# Shaping a nanobody against a Vibrio MerR regulator

A phenylalanine sits in a loop just beyond a proline, flanked by helices bearing charged and polar side chains. This is the site a nanobody addresses on a MerR family transcriptional regulator from Vibrio. All structures and binding effects described here come from computation, and none was measured at the bench.

Target sequence: MLIGAFSKQYNVTERTIRHYESIGLLPTLARNGRYRVFDQDAHQRMMFISRCKQIGLTLSEISELIPFFDAPKGERCKASLKVITDKKSVLNYEIEQKRAQLSRLEQLEKEVQQRIANTC

Starting nanobody: EVQLVESGGGLVQAGGSLRLSCAASGSISGIRRMGWYRQAPGKQRVVVASISSDGDTFYSNSVKGRFTISRDNAKNTVYLQMNSLKPEDTAVYYCWLTLDSGGVYWGQGTQVTVSS

Computed backbone of the complex, before any changes:
């Protein structure tokens, strides 16, 4: 499969595909003449990258999983669990910051409403 | 633009020790994790050990208690101390790293041969 068809199948630009290759997320691709050929390993890697991005992992988080891609299942599971656990901690922290921000706005709203009631 | 240079491989008798080194150079914005994998002829590659910038470590079950990974953040260098070596440890050992900005970079590999 050539880069144009691969780009269309996974709905990513050719520039994005070349970037992933250059930073080691995709394997170094074989060539047929001057053209890159995307084999089954490239497809499996791209499907993995796509699923990781859908759940909100960054490229750096995805990169930590790449060395384990062909590892025994137990090692892959341990690596995946750590990345998932760390991501959950980050998301929980962000949720608590947003809750605190909302609470501050609710208090300010009450203060402004009080001023309106006192002057109107 | 990241380059990795391994050293310290060679031939050693069973029960012996080796220390591998891998130095990173080039355009490095921040190294998130450094590690080693190995591959013997006709076998799948196996992640041997890794270490984060915060010192969090991973070891495969086959090397726990025998191998120790460490890193020098100032020199962008990772080390693998390999003790109590067995013939089964014979492989090409590759270092790798990940950047805070994303991406995975691999070394060229160094041969380790453990004779009985």
């Amino acid at each position: 499969m050539l880069i144009g068809a691969f780009s269309k199948q996974y709905n990513v630009t050719e520039r994005t595909i070349r970037h992933y290759e250059s930073i080691g997320l995709l394997p170094t691709l074989a060539r047929n003449g001057r053209y890159r050929v995307f084999d089954q390993d490239a497809h499996q890697r791209m499907m993995f990258i796509s699923r990781c991005k859908q759940i909100g992992l960054t490229l750096s988080e995805i990169s930590e999983l790449i060395p384990f891609f062909d590892a025994p299942k137990g090692e892959r599971c341990k690596a995946s669990l750590k990345v998932i656990t760390d991501k959950k901690s980050v998301l929980n922290y962000e949720i608590e910051q947003k809750r605190a921000q909302l609470s501050r706005l609710e208090q300010l709203e009450k203060e402004v409403q009080q001023r309106i009631a006192n002057t109107c | 633009e990241v380059q990795l240079v391994e050293s310290g491989g060679g031939l050693v008798q069973a029960g012996g020790s080796l220390r591998l080194s891998c130095a990173a150079s080039g355009s490095i914005s921040g190294i998130r994790r450094m590690g080693w994998y190995r591959q013997a002829p006709g076998k799948q590659r196996v992640v041997v050990a890794s270490i984060s910038s915060d010192g969090d470590t991973f070891y495969s079950n086959s090397v726990k208690g025998r191998f120790t990974i460490s890193r020098d953040n100032a020199k962008n260098t990772v080390y693998l101390q390999m003790n109590s070596l067995k013939p089964e440890d014979t492989a090409v050992y590759y270092c790798w790293l990940t950047l805070d900005s994303g991406g995975v970079y691999w070394g060229q590999g160094t041969q380790v041969t453990v004779s009985s």

Residues are numbered sequentially along each chain, without antibody numbering conventions. Changes always belong to the nanobody. Each variant is made from, and compared with, the best design so far, called the reference.

## The central loop and its flanking helices

What follows from F58G, T98A, S101Q and V104M together?

Prediction: The variant is far less likely to bind, by the model, and has no reliable placement. In the reference, Phe58 rests against target Phe68 and Glu75, Thr98 against Ser63, and Val104 against Ser63 and Ile66, while position 101 has no steady partner. Lost packing may matter, but no single change can be blamed.

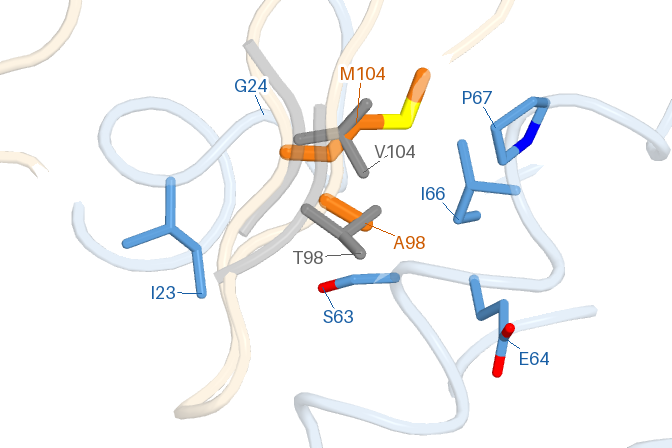
V104M and T98A near target Ser63 and Ile66, with old side chains gray, new ones orange and target residues blue. Each close-up shows one of several predicted models, with close polar atoms joined by dashes; only those that persist from model to model count as bonds in the text.

What does S50P do in CDR2?

Prediction: Binding is expected to be much weaker, with no dependable pose. Ser50 has no steady target contact in this reference, so contacts do not explain the result. Proline restricts the backbone, which may suit this particular design poorly.

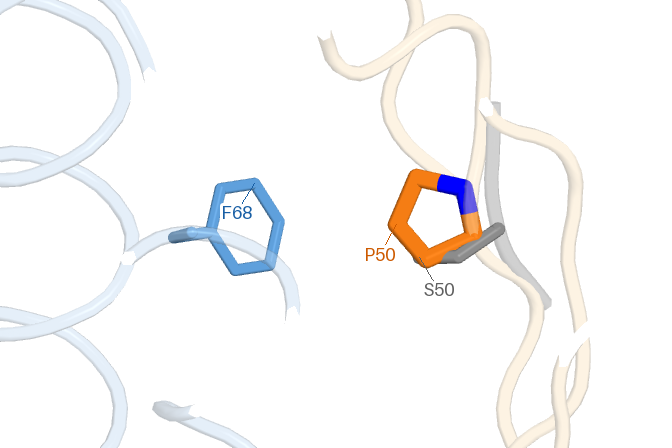
S50P near target Phe68, overlaid on the reference pose.

How do D56E, F58A, G103N and V104F fare?

Prediction: The set is predicted to be very damaging, leaving the complex unsettled. Asp56 originally forms a salt bridge with target Lys82, and Gly103 a backbone hydrogen bond to Ser63. Glutamate keeps the charge, but removing the Phe58 ring or enlarging two CDR3 residues could spoil the fit.

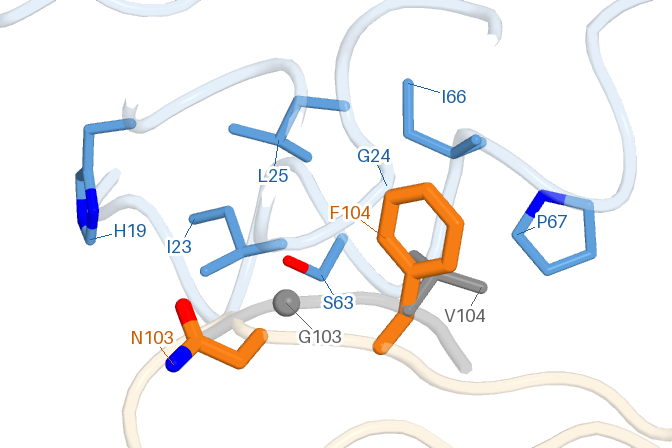
V104F and G103N near target Ile23, Ser63 and Ile66, overlaid on the reference pose.

## The charged side of the site

What happens with S52D in CDR2?

Prediction: The change is predicted to be tolerated, and the reference stays. Ser52 has no steady contact, and aspartate only grazes target Lys82, apparently too lightly for the opposite charges to help. Elsewhere, binder Thr98 gains a hydrogen bond to target Glu64.

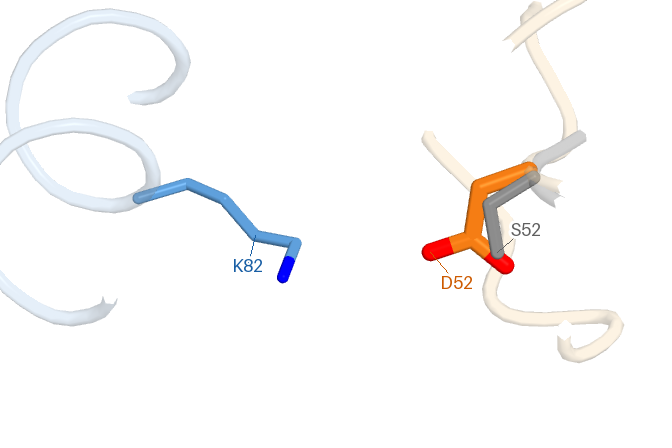
S52D beside target Lys82.

What about R32L, R33N, F58W and Y59I?

Prediction: The modelled interaction gets much weaker, and its geometry is uncertain. Both CDR1 arginines form salt bridges with target Glu64 in the reference, which their neutral replacements cannot do. The larger ring at 58 could also contribute, while Tyr59 has no steady contact to lose.

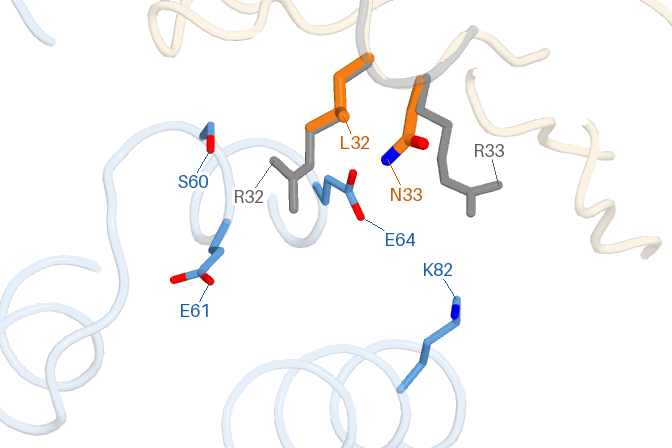
R32L and R33N near target Ser60 and Glu64, overlaid on the reference pose.

How does D56W alone compare?

Prediction: It is expected to hurt greatly, and no convincing pose emerges. Tryptophan replaces a small acid paired with target Lys82 by a large, neutral ring system. Its bulk, the missing charge or both may be responsible.

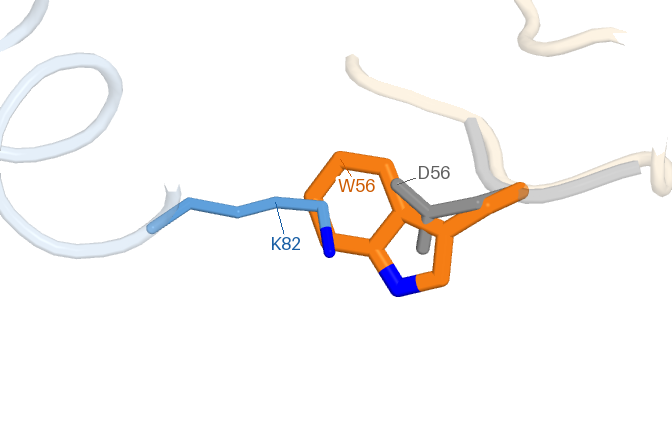
D56W near target Lys82, overlaid on the reference pose.

## CDR3 along the serine-bearing helix

What results from F58R, G103S, V104T and Y105R?

Prediction: Predicted binding is far weaker, without a trustworthy arrangement. Arginine at 58 replaces a ring that meets target Phe68 and brings positive charge near Lys78 and Lys82. Threonine makes the Ile66 contact position polar, Gly103 acquires a side chain, and Tyr105 originally only brushes target Ser22 and Ile23. These effects cannot be separated.

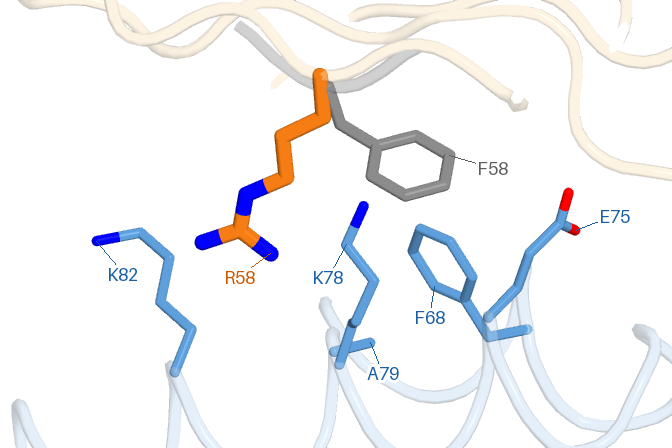
F58R near target Phe68, Glu75 and Lys78, overlaid on the reference pose.

And F58A, T98V, G103S and V104F?

Prediction: This variant is much less likely to bind, by the model, which cannot place it securely. The ring against target Phe68 disappears again, and the three other changes alter residues that meet target Ser63. Crowding along that helix is plausible but unproven.

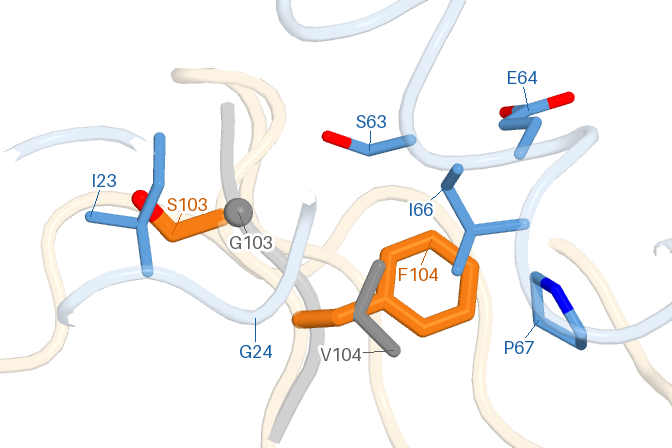
V104F and G103S near target Ser63 and Ile66, overlaid on the reference pose.

Where do R32Q, W96L, D100P and V104N lead?

Prediction: They are predicted to be severely damaging, with no firm pose. Trp96 originally lies against target Pro67 and Val104 against Ile66, so smaller or more polar replacements may undermine this nonpolar patch. Position 32 also loses its charge opposite Glu64, and proline constrains CDR3 where Asp100 skims Ser60.

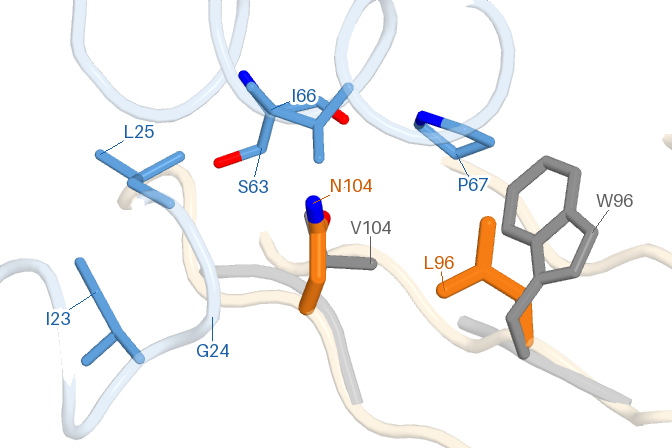
V104N and W96L near target Ile66 and Pro67, overlaid on the reference pose.

What is the effect of D56G, L99I, D100L and G102M?

Prediction: The modelled interaction weakens sharply and loses a defined geometry. Glycine cannot pair with target Lys82. The three CDR3 positions only brush the target around Ser60, so there is little contact to lose, though methionine may need more room than Gly102 occupies.

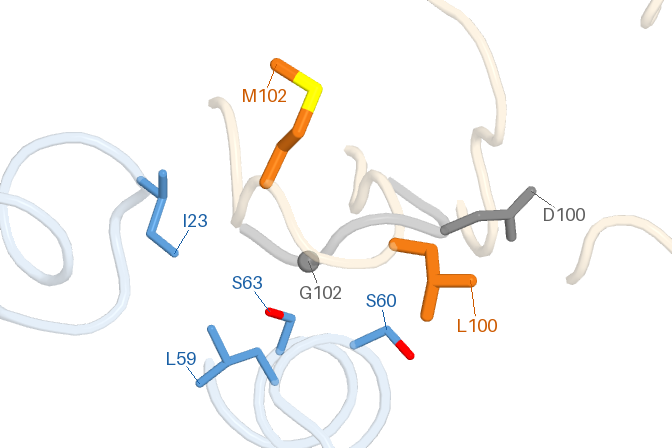
G102M and D100L near target Leu59, Ser60 and Ser63, overlaid on the reference pose.

How do S52D, D100G, S101E and Y105R perform?

Prediction: Predicted binding is stronger, and this variant becomes the reference. Gly100 makes a backbone hydrogen bond to target Ser60, which aspartate only skimmed. Arg105 hydrogen-bonds to the backbone of target Ile23, where tyrosine made glancing contact. Asp52 grazes Lys82, and Glu101 has no steady partner.

Binder Trp96 now also meets target Phe68, and Thr98 shifts from Ser63 to Glu64. Val47 loses target Pro67 and Asp56 loses its salt bridge, so that bridge appears dispensable here. Since S52D alone is neutral, the CDR3 changes probably matter most, though none is isolated.

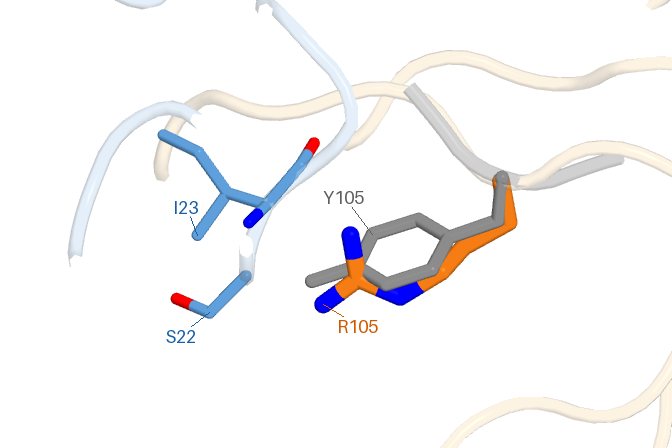
Y105R beside target Ser22 and Ile23.

## Around the target's glutamates

What does F58Y do?

Prediction: It is expected to be tolerated, leaving the reference in place. Tyrosine keeps the ring contacts with target Phe68 and Glu75 and adds a hydrogen bond to Glu75. Binder Asn61 loses its backbone bond to that same glutamate, perhaps cancelling the gain.

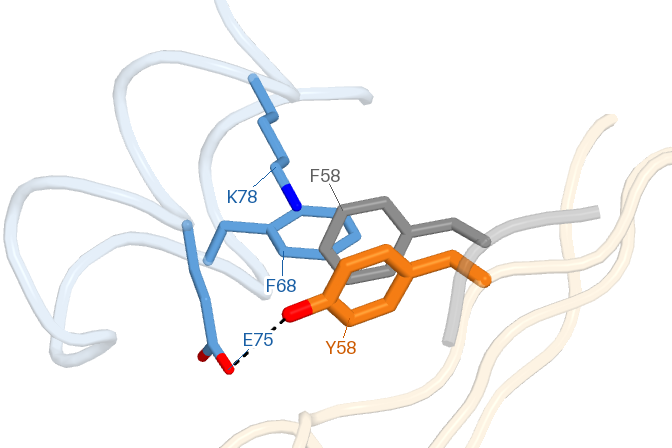
F58Y beside target Phe68, Glu75 and Lys78.

What comes of R33N, W96G, G100Y and G103L?

Prediction: The combination is expected to hurt badly, and its placement is unreliable. It removes the charge pairing Arg33 with target Glu64 and the ring covering Pro67 and Phe68. It also enlarges two glycines whose backbones bond to target Ser60 and Ser63. Any of these could contribute.

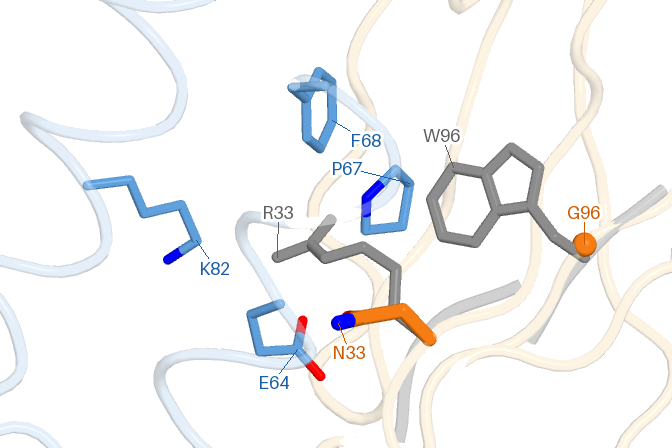
R33N and W96G near target Glu64, Pro67 and Phe68, overlaid on the reference pose.

How does R32V compare?

Prediction: The modelled interaction is about as strong, and the reference is kept. Valine gives up the salt bridge to target Glu64 and the hydrogen bond to Ser60, but still leans on Glu64. With Arg33 present, packing at 32 seems to suffice.

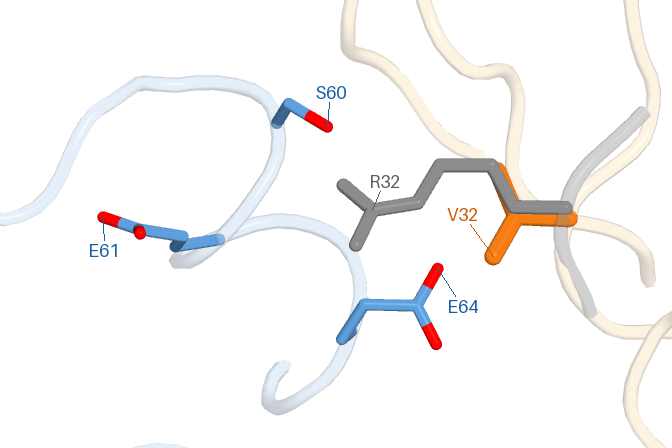
R32V beside target Ser60, Glu61 and Glu64.

What about R32K with G103L?

Prediction: Predicted binding is much weaker, with no stable placement. Lysine preserves the charge facing target Glu64, and even valine is tolerated there. Suspicion therefore falls on leucine, which adds bulk where the Gly103 backbone approaches Ser63, although it is never tested alone.

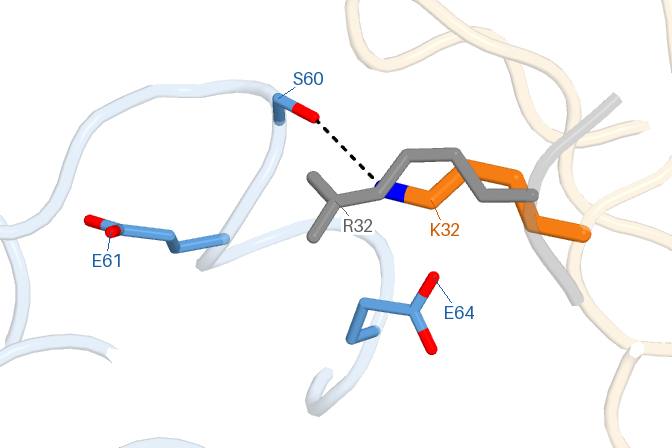
R32K near target Ser60 and Glu64, overlaid on the reference pose.

## CDR2 and CDR3 on either side of the loop

What follows from D52S and G102A?

Prediction: The pair is predicted to be advantageous and is carried forward. Restoring Ser52 removes a faint contact with target Lys82. Ala102 brushes target Ile23, whereas glycine brushed Leu59, Ser60 and Ser63.

Binder Gly100 switches its backbone bond from target Ser60 to Ser63, Thr98 regains Ser63, and framework Arg45 bonds to the Pro67 backbone. The backbone bonds from binder Gly103 and Asn61 disappear. Alanine may reseat CDR3, but the two changes are not separated here.

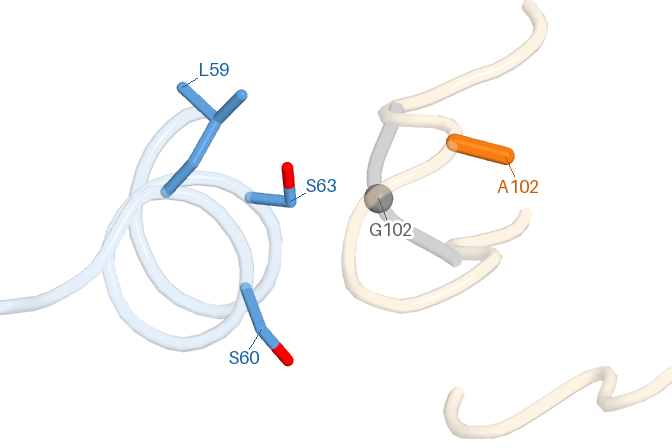
G102A near target Leu59, Ser60 and Ser63.

How do R33T and R105Y fare?

Prediction: The variant is less likely to bind, by the model, and is set aside. Thr33 offers target Glu64 a hydrogen bond in place of a salt bridge. Tyr105 only grazes Ser22, losing arginine's bond to the Ile23 backbone. Binder Gly100 and Trp106 also lose hydrogen bonds. Asp54 and Asp56 gain salt bridges to target Lys82, apparently insufficient compensation, and Asp54 nears the like-charged Asp86.

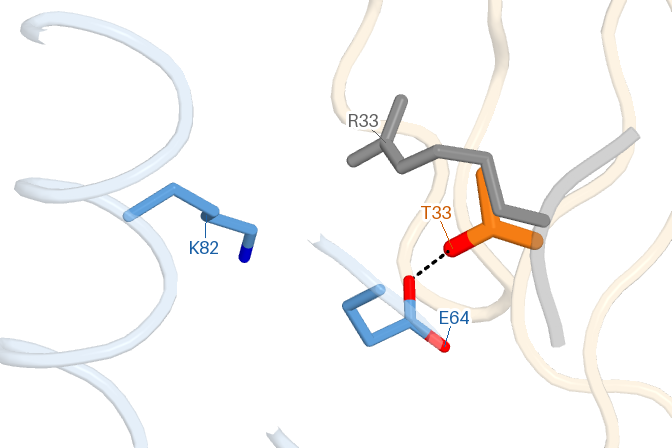
R33T with target Glu64 and Lys82.

What does S50P do in the present reference?

Prediction: The modelled interaction gets stronger, and this becomes the reference. Ser50 now grazes target Phe68, and proline turns that into real packing, its nonpolar ring suiting the aromatic side chain. Binder Arg33 gains a bond to the target's Ala79 backbone and contact with Lys82, while Asp54 forms a salt bridge with Lys82.

The same change is predicted to be very damaging in the starting design. The two backgrounds differ only in CDR3, suggesting that this loop influences whether proline can meet Phe68 productively.

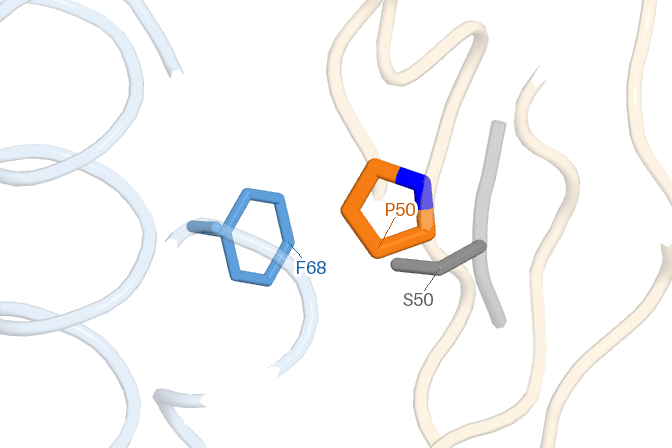
S50P beside target Phe68.

What results from R32F, D54E, E101T and A102V?

Prediction: They are expected to hurt substantially, leaving the pose unresolved. In the reference, Arg32 contacts target Ser60 and Glu64, Asp54 pairs with Lys82, Glu101 rests on Ser60, and Ala102 brushes Ile23. Added bulk at 32 or 102 may interfere, but the cause is undetermined.

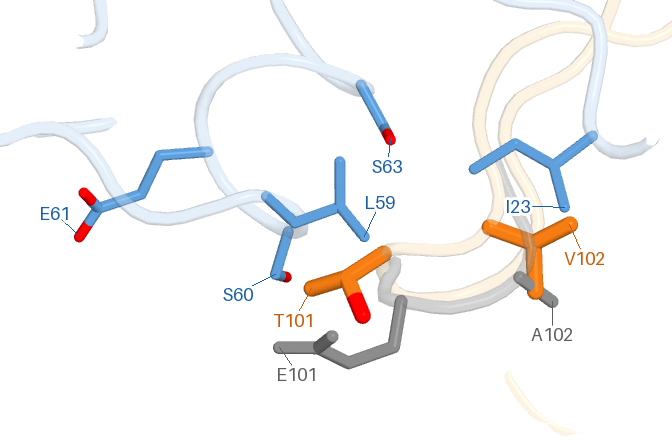
E101T and A102V near target Ile23 and Ser60, overlaid on the reference pose.

## What this surface favors

The best design carries S50P, D100G, S101E, G102A and Y105R. It is far more likely to bind than the start, by the model, although confidence in its interface is only moderate.

Final nanobody: EVQLVESGGGLVQAGGSLRLSCAASGSISGIRRMGWYRQAPGKQRVVVAPISSDGDTFYSNSVKGRFTISRDNAKNTVYLQMNSLKPEDTAVYYCWLTLGEAGVRWGQGTQVTVSS

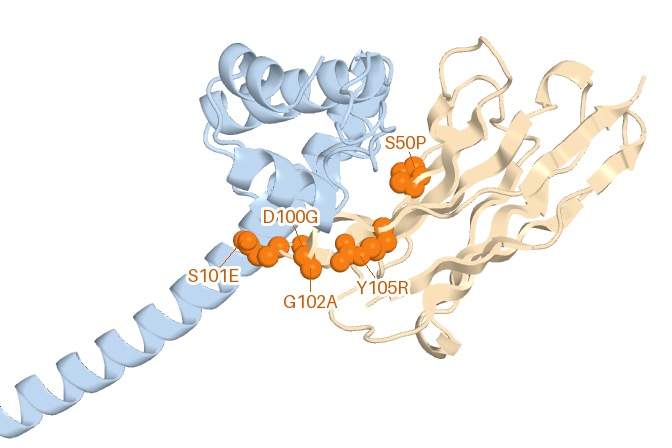
The final complex, with the target pale blue, the nanobody pale orange and changed side chains as orange spheres.

The predictions favor a nonpolar core around target Ile66, Pro67 and Phe68, supplied by binder Val47, Trp96, Val104, Trp106 and a phenylalanine or tyrosine at 58. Proline at 50 is expected to help with the revised CDR3, but to hurt with the original.

Around that core, the favored design sets binder Arg33 and Thr98 against target Glu64, Asp54 against Lys82, and framework Gln44 and Arg45 against Asp70. Binder Val104 and Arg105 hydrogen-bond to the target's Ile23 backbone. Position 32 accepts arginine or valine, and small residues at 100, 102 and 103 appear to suit the close approach to target Ser63.

The predictions argue against tryptophan at 56. More tentatively, because these changes only occur in combinations, they discourage removing the aromatic rings at 58 and 96, replacing Val104, or enlarging Gly103.